# Reading a minibinder interface, swap by swap

The starting design is a 75-residue minibinder modelled against a bacterial GIY-YIG nuclease family protein.

Target: MNLENHYDDFEVAEILREPYSGRSFPGYEGINLSFNELESIVKNGRPDWKAALQSVKGIYLITDTLTSKRYVGLADGETGIWSRWSDYVASGHGGNAGLRELVKEYPDLAYCRANFRFALLEYRSIHTPSKVIIDREKFWKEILLSRGKEGLNRN

Starting binder: MLEEIKERLIEALDENGFDKENIYAKVRRSPKTGRIYVDQLDIYDPDADPWSPDYQRHKDDPEVKKIIEKFLKSL

Backbone model:
């Protein structure tokens, strides 16, 4: 009773004023993040998002909402989707040629802040062999037409 | 320490003919084994056709993979 009264009244009023703090992890199939939302999640180290995204490898989708073009990528590292998406927060492009050329023309990552949305197409156990993940990435690239001039993948 | 290892990897690639100015790399430490692994590596050829497979080579490219494997053994 005393602990509950102290905790609830004091911490709720002060802690919940952060800009992006209201978004709980919605489940893997419910992910739909702007670049700024992902940035807030990563920089604040949201425990629910971090635990979930470190636990899986997978195939993700970046949609450029300005052009309607799509980028299909994979995360097959031992720290899963979390560390790969943290790379995107840092660079805007994750090292990808097509995204890099687009993002680098705008200061302060303005292009990706305005236009990029992140989602997860498929997720697998963190123990899944990389070969399986790579094959699934090829599948999604074909289905979504993400290579060539209609997409953002260069390979 | 991870940053220093990444820089050494990029230098190893440069010594093998890949211009370090066109390399993007991420190395990480395995949480299970403690060993260093290359999570991401991309090498661009700015003179190649952007739509050709020669424009961007990845960590799984056979030539690049051999260099990575030799480098990791040296750690």
């Amino acid at each position: 009773m005393n602990l509950e009264n102290h905790y609830d009244d004091f911490e709720v009023a002060e802690i919940l004023r952060e800009p992006y703090s209201g978004r709980s992890f919605p489940g893997y199939e419910g992910i739909n993040l702007s670049f700024n939302e992902l940035e807030s999640i990563v920089k604040n180290g949201r425990p629910d998002w971090k635990a979930a995204l470190q636990s899986v490898k997978g195939i993700y989708l970046i949609t450029d909402t300005l052009t309607s073009k799509r980028y299909v990528g994979l995360a097959d590292g031992e720290t899963g989707i979390w560390s790969r998406w943290s790379d995107y927060v840092a660079s805007g492009h994750g090292g990808n040629a097509g995204l890099r050329e687009l993002v680098k023309e705008y200061p302060d990552l303005a292009y990706c802040r305005a236009n990029f949305r992140f989602a997860l197409l498929e997720y697998r156990s963190i123990h899944t062999p990389s070969k399986v993940i790579i094959d699934r990435e090829k599948f999604w690239k074909e289905i979504l037409l993400s290579r060539g001039k209609e997409g953002l993948n260069r390979n | 320490m991870l940053e220093e290892i990444k820089e050494r990897l990029i230098e190893a690639l440069d010594e093998n003919g890949f211009d370090k100015e066109n390399i993007y790399a991420k190395v990480r430490r395995s949480p299970k084994t403690g060993r260093i692994y290359v999570d991401q590596l991309d090498i661009y050829d700015p003179d190649a056709d952007p739509w050709s497979p020669d424009y961007q080579r990845h960590k799984d490219d056979p030539e690049v993979k051999k260099i990575i494997e030799k480098f990791l053994k040296s750690l």

The binder sits mainly on its strands and loops. Its first strand faces target S83, D87, G94 and G95, and the following loop meets target T79 and H127. The second strand runs past target G77, E78, R84 and the stretch from G95 to R100, while later residues reach target D76, R154 and N155.

Every structure and verdict on binding here comes from computation, not experiment. Each mutant is built from, and compared with, the best design so far, called the template. All swaps are in the binder.

## 1. Q56E

Problem: What does Q56E, in the third strand, do?

Solution: Predicted affinity increases greatly. Q56 only grazes target N96, A97 and N155, whereas E56 hydrogen-bonds to the A97 backbone and uses its own backbone to bond with N155. Binder D39 also gains a bond to the target G77 backbone and moves away from like-charged D87. A carboxylate is a good acceptor for a backbone NH, which may anchor this strand. The mutant becomes the template.

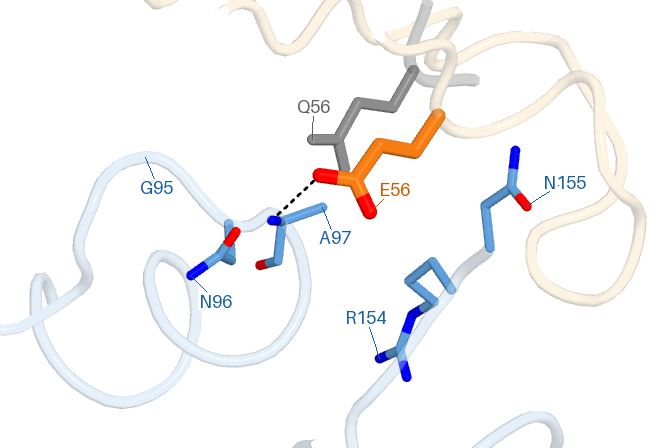
Q56E near target A97 and N155, with the old side chain gray, the new one orange and target residues blue. Each close-up shows one of several predicted models, with close polar atoms joined by dashes; the text counts only contacts that most of the models share.

## 2. P31G

Problem: How does the loop swap P31G fare?

Solution: The mutant scores far below the template. P31 rests against target T79, but with glycine no reliable binding pose emerges. Losing the ring probably costs both that packing and the loop's stiffness.

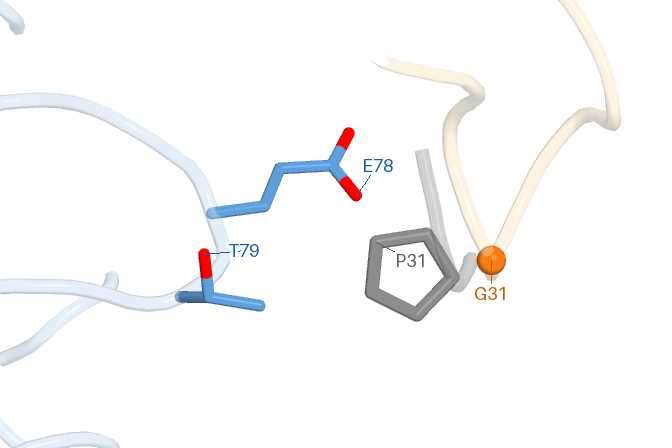
P31G beside target E78 and T79.

## 3. R28H

Problem: What follows from R28H in the first strand?

Solution: Predicted affinity decreases. R28 lies against target S83, hydrogen-bonds to its backbone and forms a salt bridge with D87. Histidine, shorter and mostly neutral, merely brushes T79 and S83, which suggests that reach and charge matter here. Binder D39 also loses its G77 bond and again nears D87.

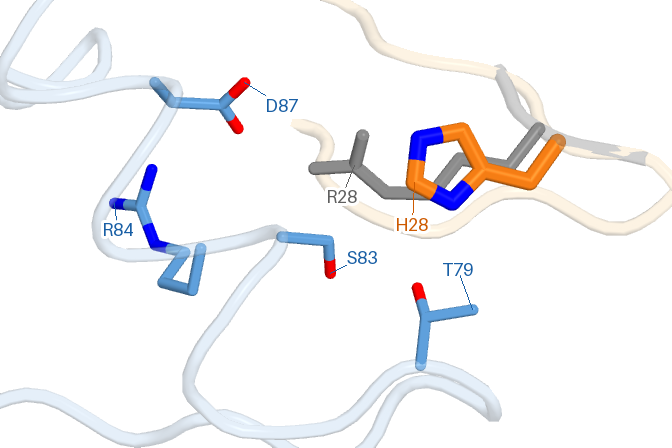
R28H with target T79, S83 and D87.

## 4. R57Y

Problem: What is the effect of R57Y in the third strand?

Solution: The predicted effect is negative. R57 has only slight contact with target N155, and tyrosine finds no lasting partner. Neighbouring binder H58 stops packing against N155, so the cost may be indirect.

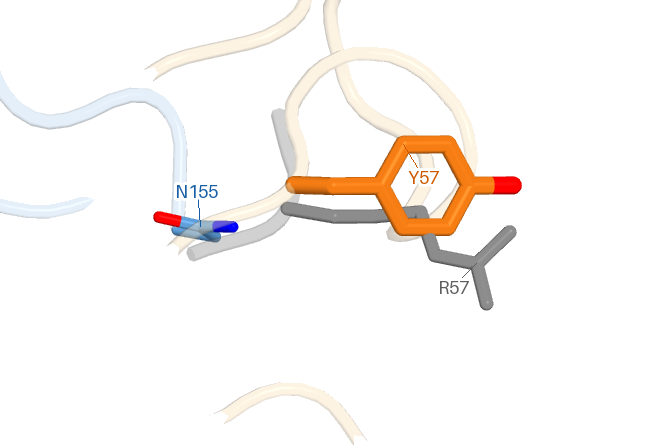
R57Y near target N155.

## 5. Y37K, P53S and E56N

Problem: How do Y37K, P53S and E56N act together?

Solution: They are predicted to impair binding severely, and no dependable pose is found. In the template, Y37 lies on target G77 and E78 and bonds to the E78 backbone, P53 skims N155, and E56 bonds to A97 and N155. The blame cannot be assigned from this mutant alone.

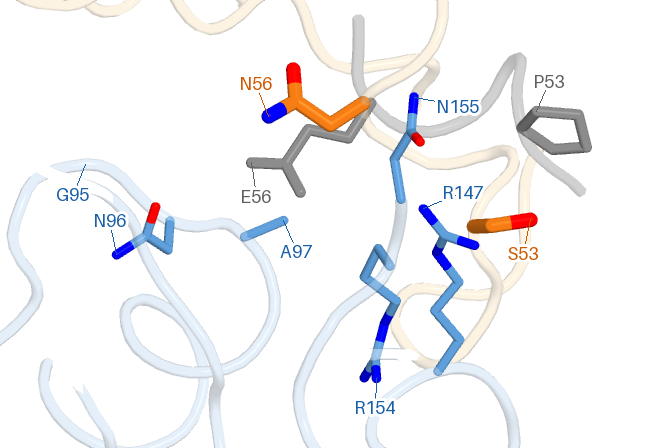
E56N and P53S overlaid on the template's pose, near target A97, R154 and N155.

## 6. R28Y

Problem: What happens with R28Y in the first strand?

Solution: Predicted affinity is much lower, with the binder's placement left uncertain. Tyrosine can donate a hydrogen bond, but it cannot replace arginine's salt bridge to target D87, a likely part of the loss.

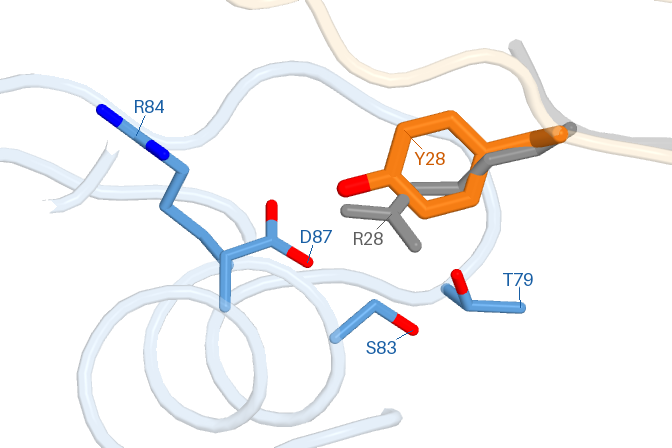
R28Y overlaid on the template's pose, near target S83 and D87.

## 7. Y37H

Problem: How does Y37H, in the second strand, compare?

Solution: This mutant falls far below the template in score and has no trustworthy pose. The smaller ring presumably cannot both cover target G77 and E78 and reach the E78 backbone. Losing Y37 may therefore also have hurt mutant 5.

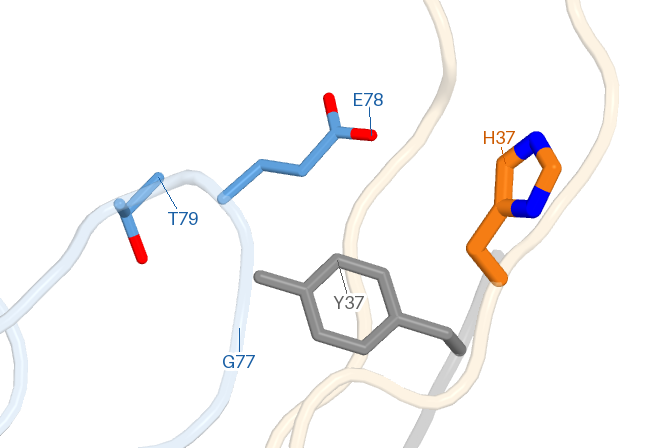
Y37H beside target G77, E78 and T79.

## 8. D42E

Problem: What does D42E do in the second strand?

Solution: Predicted affinity is essentially unchanged. Both acids pack against target G95, so the extra methylene seems to add little, while binder D39 comes closer to like-charged target D87. The template keeps D42.

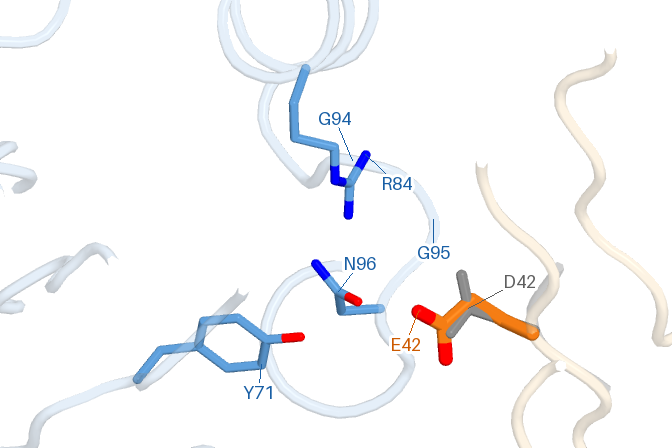
D42E near target G94, G95 and N96.

## 9. Y44N

Problem: What comes of Y44N in the second strand?

Solution: The swap is predicted to improve binding. Y44 bonds to the target G95 backbone and packs against A97 and R100, whereas asparagine only grazes A97 and R100. These contacts do not explain the gain, though a smaller side chain might ease crowding. This mutant is the new template.

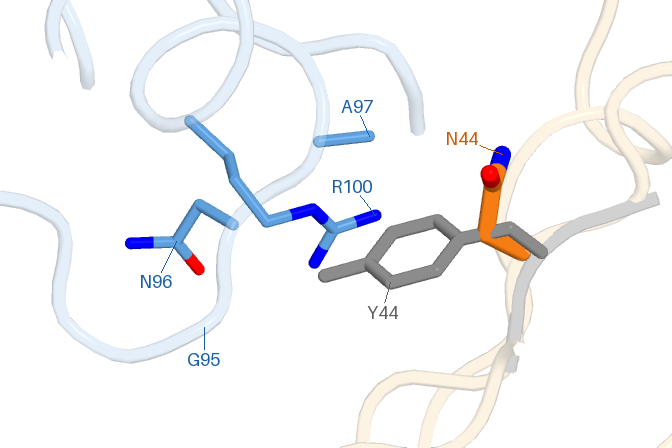
Y44N with target G95, A97 and R100.

## 10. P50A

Problem: What is the result of the loop swap P50A?

Solution: Predicted affinity decreases sharply. Proline and alanine alike make only glancing contact with target R154, and the losses lie elsewhere: binder R28 no longer packs on target S83, and binder Y37 and D39 lose their contacts with target G77. Proline may hold a loop shape that helps seat the whole binder.

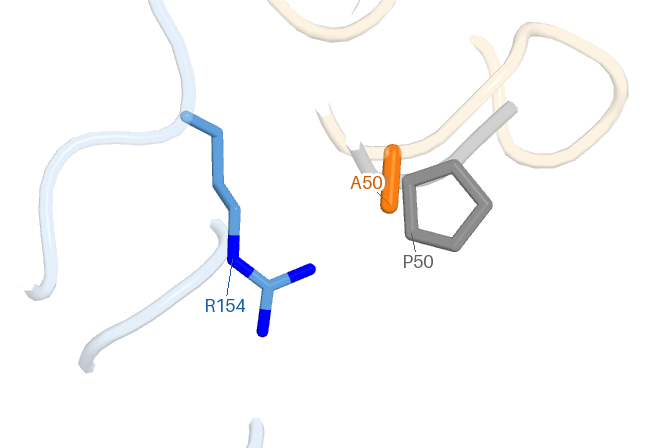
P50A near target R154.

## 11. W51D, E56N and H58S

Problem: How does the combination of W51D, E56N and H58S fare?

Solution: It scores above the template and replaces it. D51 gives up tryptophan's packing on target G148, K149 and R154, and S58 retains little of histidine's contact with N155. N56 loses glutamate's bond to A97, but packs against R154 and N155 and hydrogen-bonds to N155.

Elsewhere, binder Q40 shifts its hydrogen bond from target R84 to N96, and binder D42 packs against N96. Binder D39 loses its G77 bond and nears D87, while binder Y55 leaves A97. The rearranged polar contacts may outweigh the lost packing, but no single swap can take the credit.

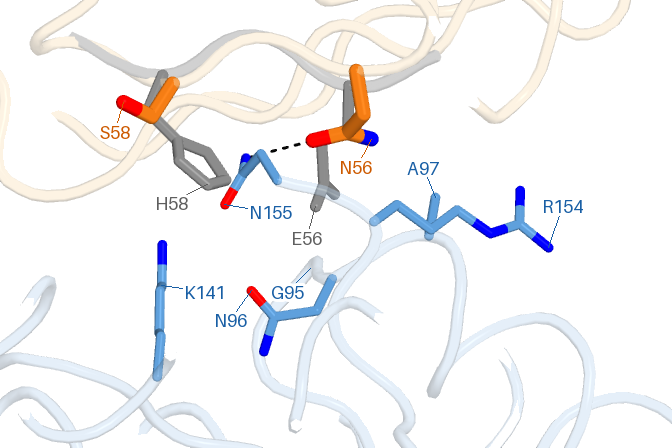
E56N and H58S near target A97, R154 and N155.

## 12. Q40D, D42E and N44Y

Problem: What do Q40D, D42E and N44Y do to the second strand?

Solution: The predicted effect is strongly negative, and no convincing pose remains. In the template, Q40 packs on target R84 and bonds to N96, D42 lies on G95 and N96 and bonds to the A97 backbone, and N44 packs on A97 and bonds to R154. This network may need closely fitted side chains. D42E was neutral earlier, but its surroundings have since changed.

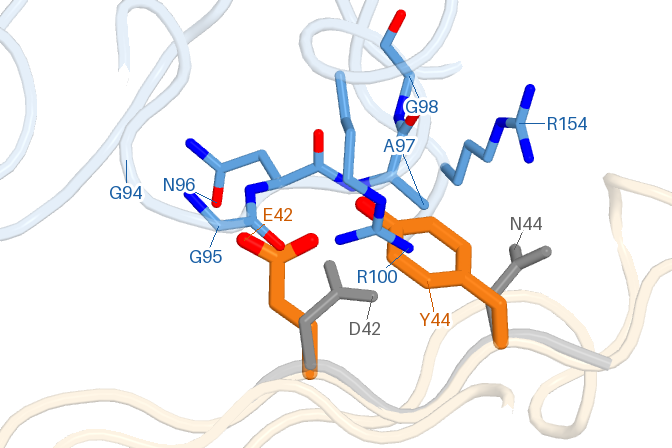
D42E and N44Y overlaid on the template's pose, near target G95, N96, A97 and R154.

## 13. Q40N, R57K and S58Q

Problem: What follows from combining Q40N, R57K and S58Q?

Solution: Predicted affinity is far lower, and the binder cannot be placed with confidence. R57 and S58 hardly meet target N155, while Q40 engages both R84 and N96. Shortening Q40, as in mutant 12, is a plausible cause, though neither mutant isolates it.

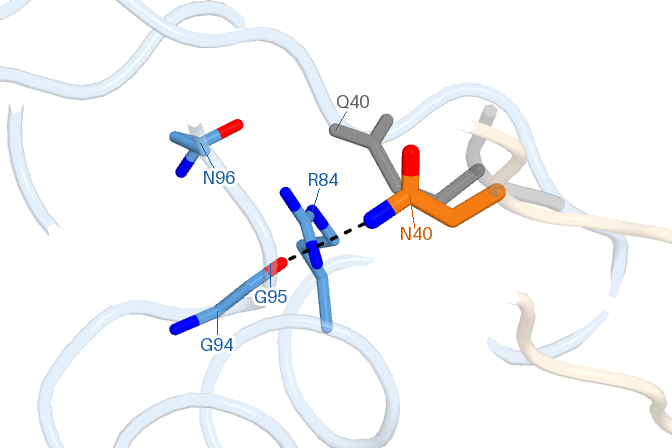
Q40N near target R84 and N96.

## 14. D39E, N56D and K59A

Problem: How do D39E, N56D and K59A perform together?

Solution: The mutant scores far below the template and lacks a reliable pose. K59A removes a salt bridge to target D76, D39E lengthens an acid already close to D76 and D87, and N56D alters the group facing R154 and N155. A more negative binder may suit the target's acidic patch poorly, but the separate effects are unknown.

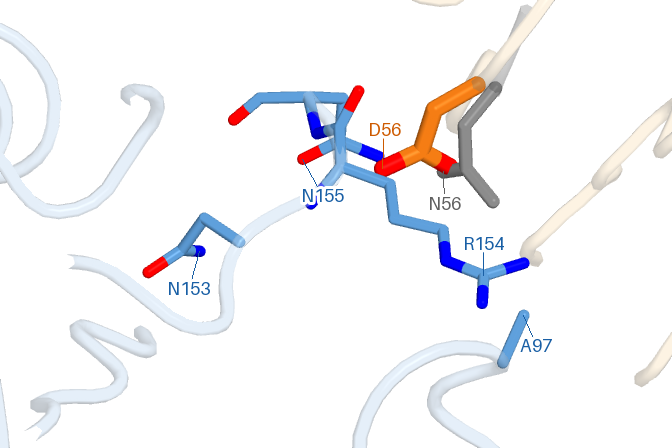
N56D overlaid on the template's pose, near target R154 and N155.

## 15. R28W

Problem: What does R28W do in the first strand?

Solution: It is predicted to impair binding greatly, leaving the pose unresolved. Tryptophan offers a broad surface but no positive charge for target D87, and bulk appears to be no substitute for arginine's polar contacts.

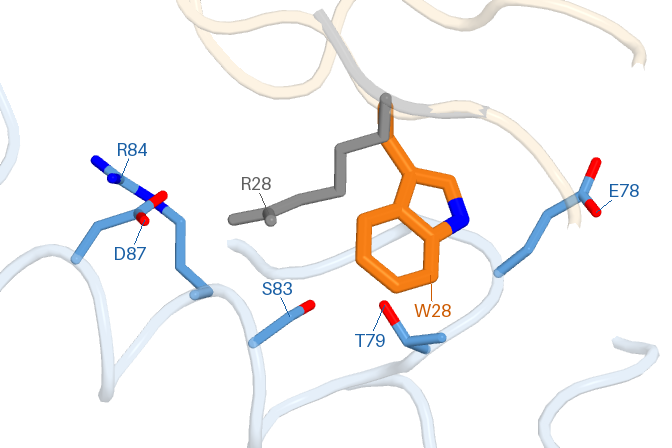
R28W overlaid on the template's pose, near target S83 and D87.

## 16. K59P

Problem: How does the loop swap K59P turn out?

Solution: Predicted affinity decreases steeply. The salt bridge to target D76 disappears, proline makes no stable contact, and binder K26 stops packing against target D87. Binder Q40 regains its bond to target R84, and binder D39 and D60 move away from like-charged D76, but this does not compensate. Both the lost charge and proline's backbone restriction could contribute.

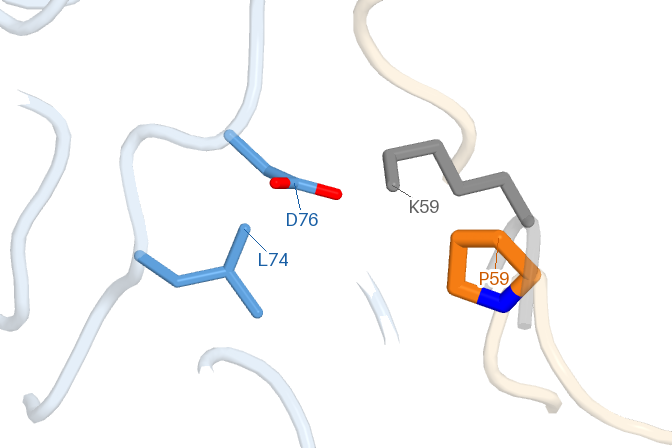
K59P beside target L74 and D76.

## 17. R28L

Problem: What is the effect of R28L in the first strand?

Solution: Predicted affinity is much lower. Leucine packs against target T79 instead of engaging S83 and D87, and the binder shifts. Binder Y37 loses its packing on target E78, and binder N44 its bond to R154. Arginine thus seems to help position the whole interface.

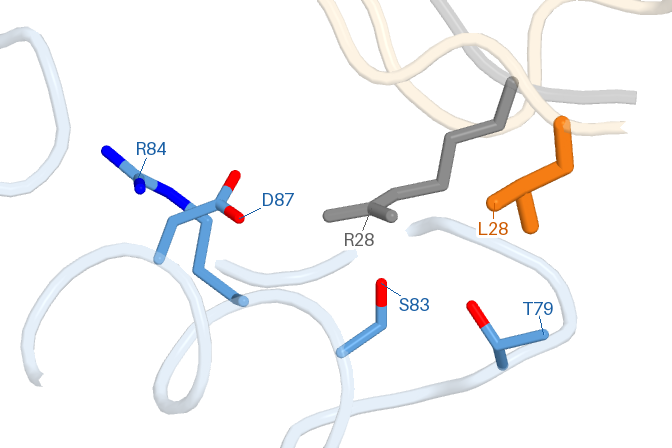
R28L with target T79, S83 and D87.

## What this target wants

The best design is mutant 11, which carries Y44N, W51D, Q56N and H58S relative to the start. It scores far above the starting design, and its predicted interface is confident.

Final binder: MLEEIKERLIEALDENGFDKENIYAKVRRSPKTGRIYVDQLDINDPDADPDSPDYNRSKDDPEVKKIIEKFLKSL

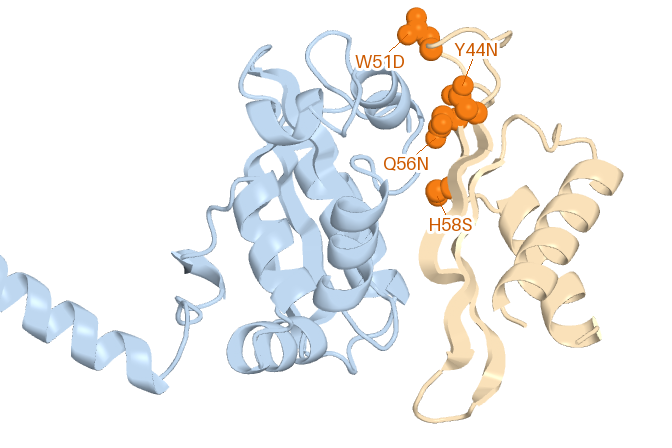
The final complex, with the target pale blue, the binder pale orange and side chains that differ from the start as orange spheres.

The predictions favor positive charges facing the target's acids: binder R28 for D87 and the S83 backbone, and K59 for D76. They also favor binder Y37 lying across target G77 and E78, and prolines at binder positions 31 and 50. Binder Y24, K26 and S30 contact target G94 and G95, D87 and E78 respectively, but their importance is untested.

Along target G95 to A97, R154 and N155, the favored design uses modest polar side chains that hydrogen-bond: binder Q40, D42, N44 and N56, joined by Y55 against R154. The support for Q40 and N56 comes from combined swaps, and glutamate at 56 also scores well above the original glutamine.

The predictions argue against ring-bearing or aliphatic replacements for R28, histidine at 37, proline at 59, and tyrosine at 44 or 57. They also discourage treating lightly contacting residues as free to change, since a position such as P50 may support contacts made elsewhere.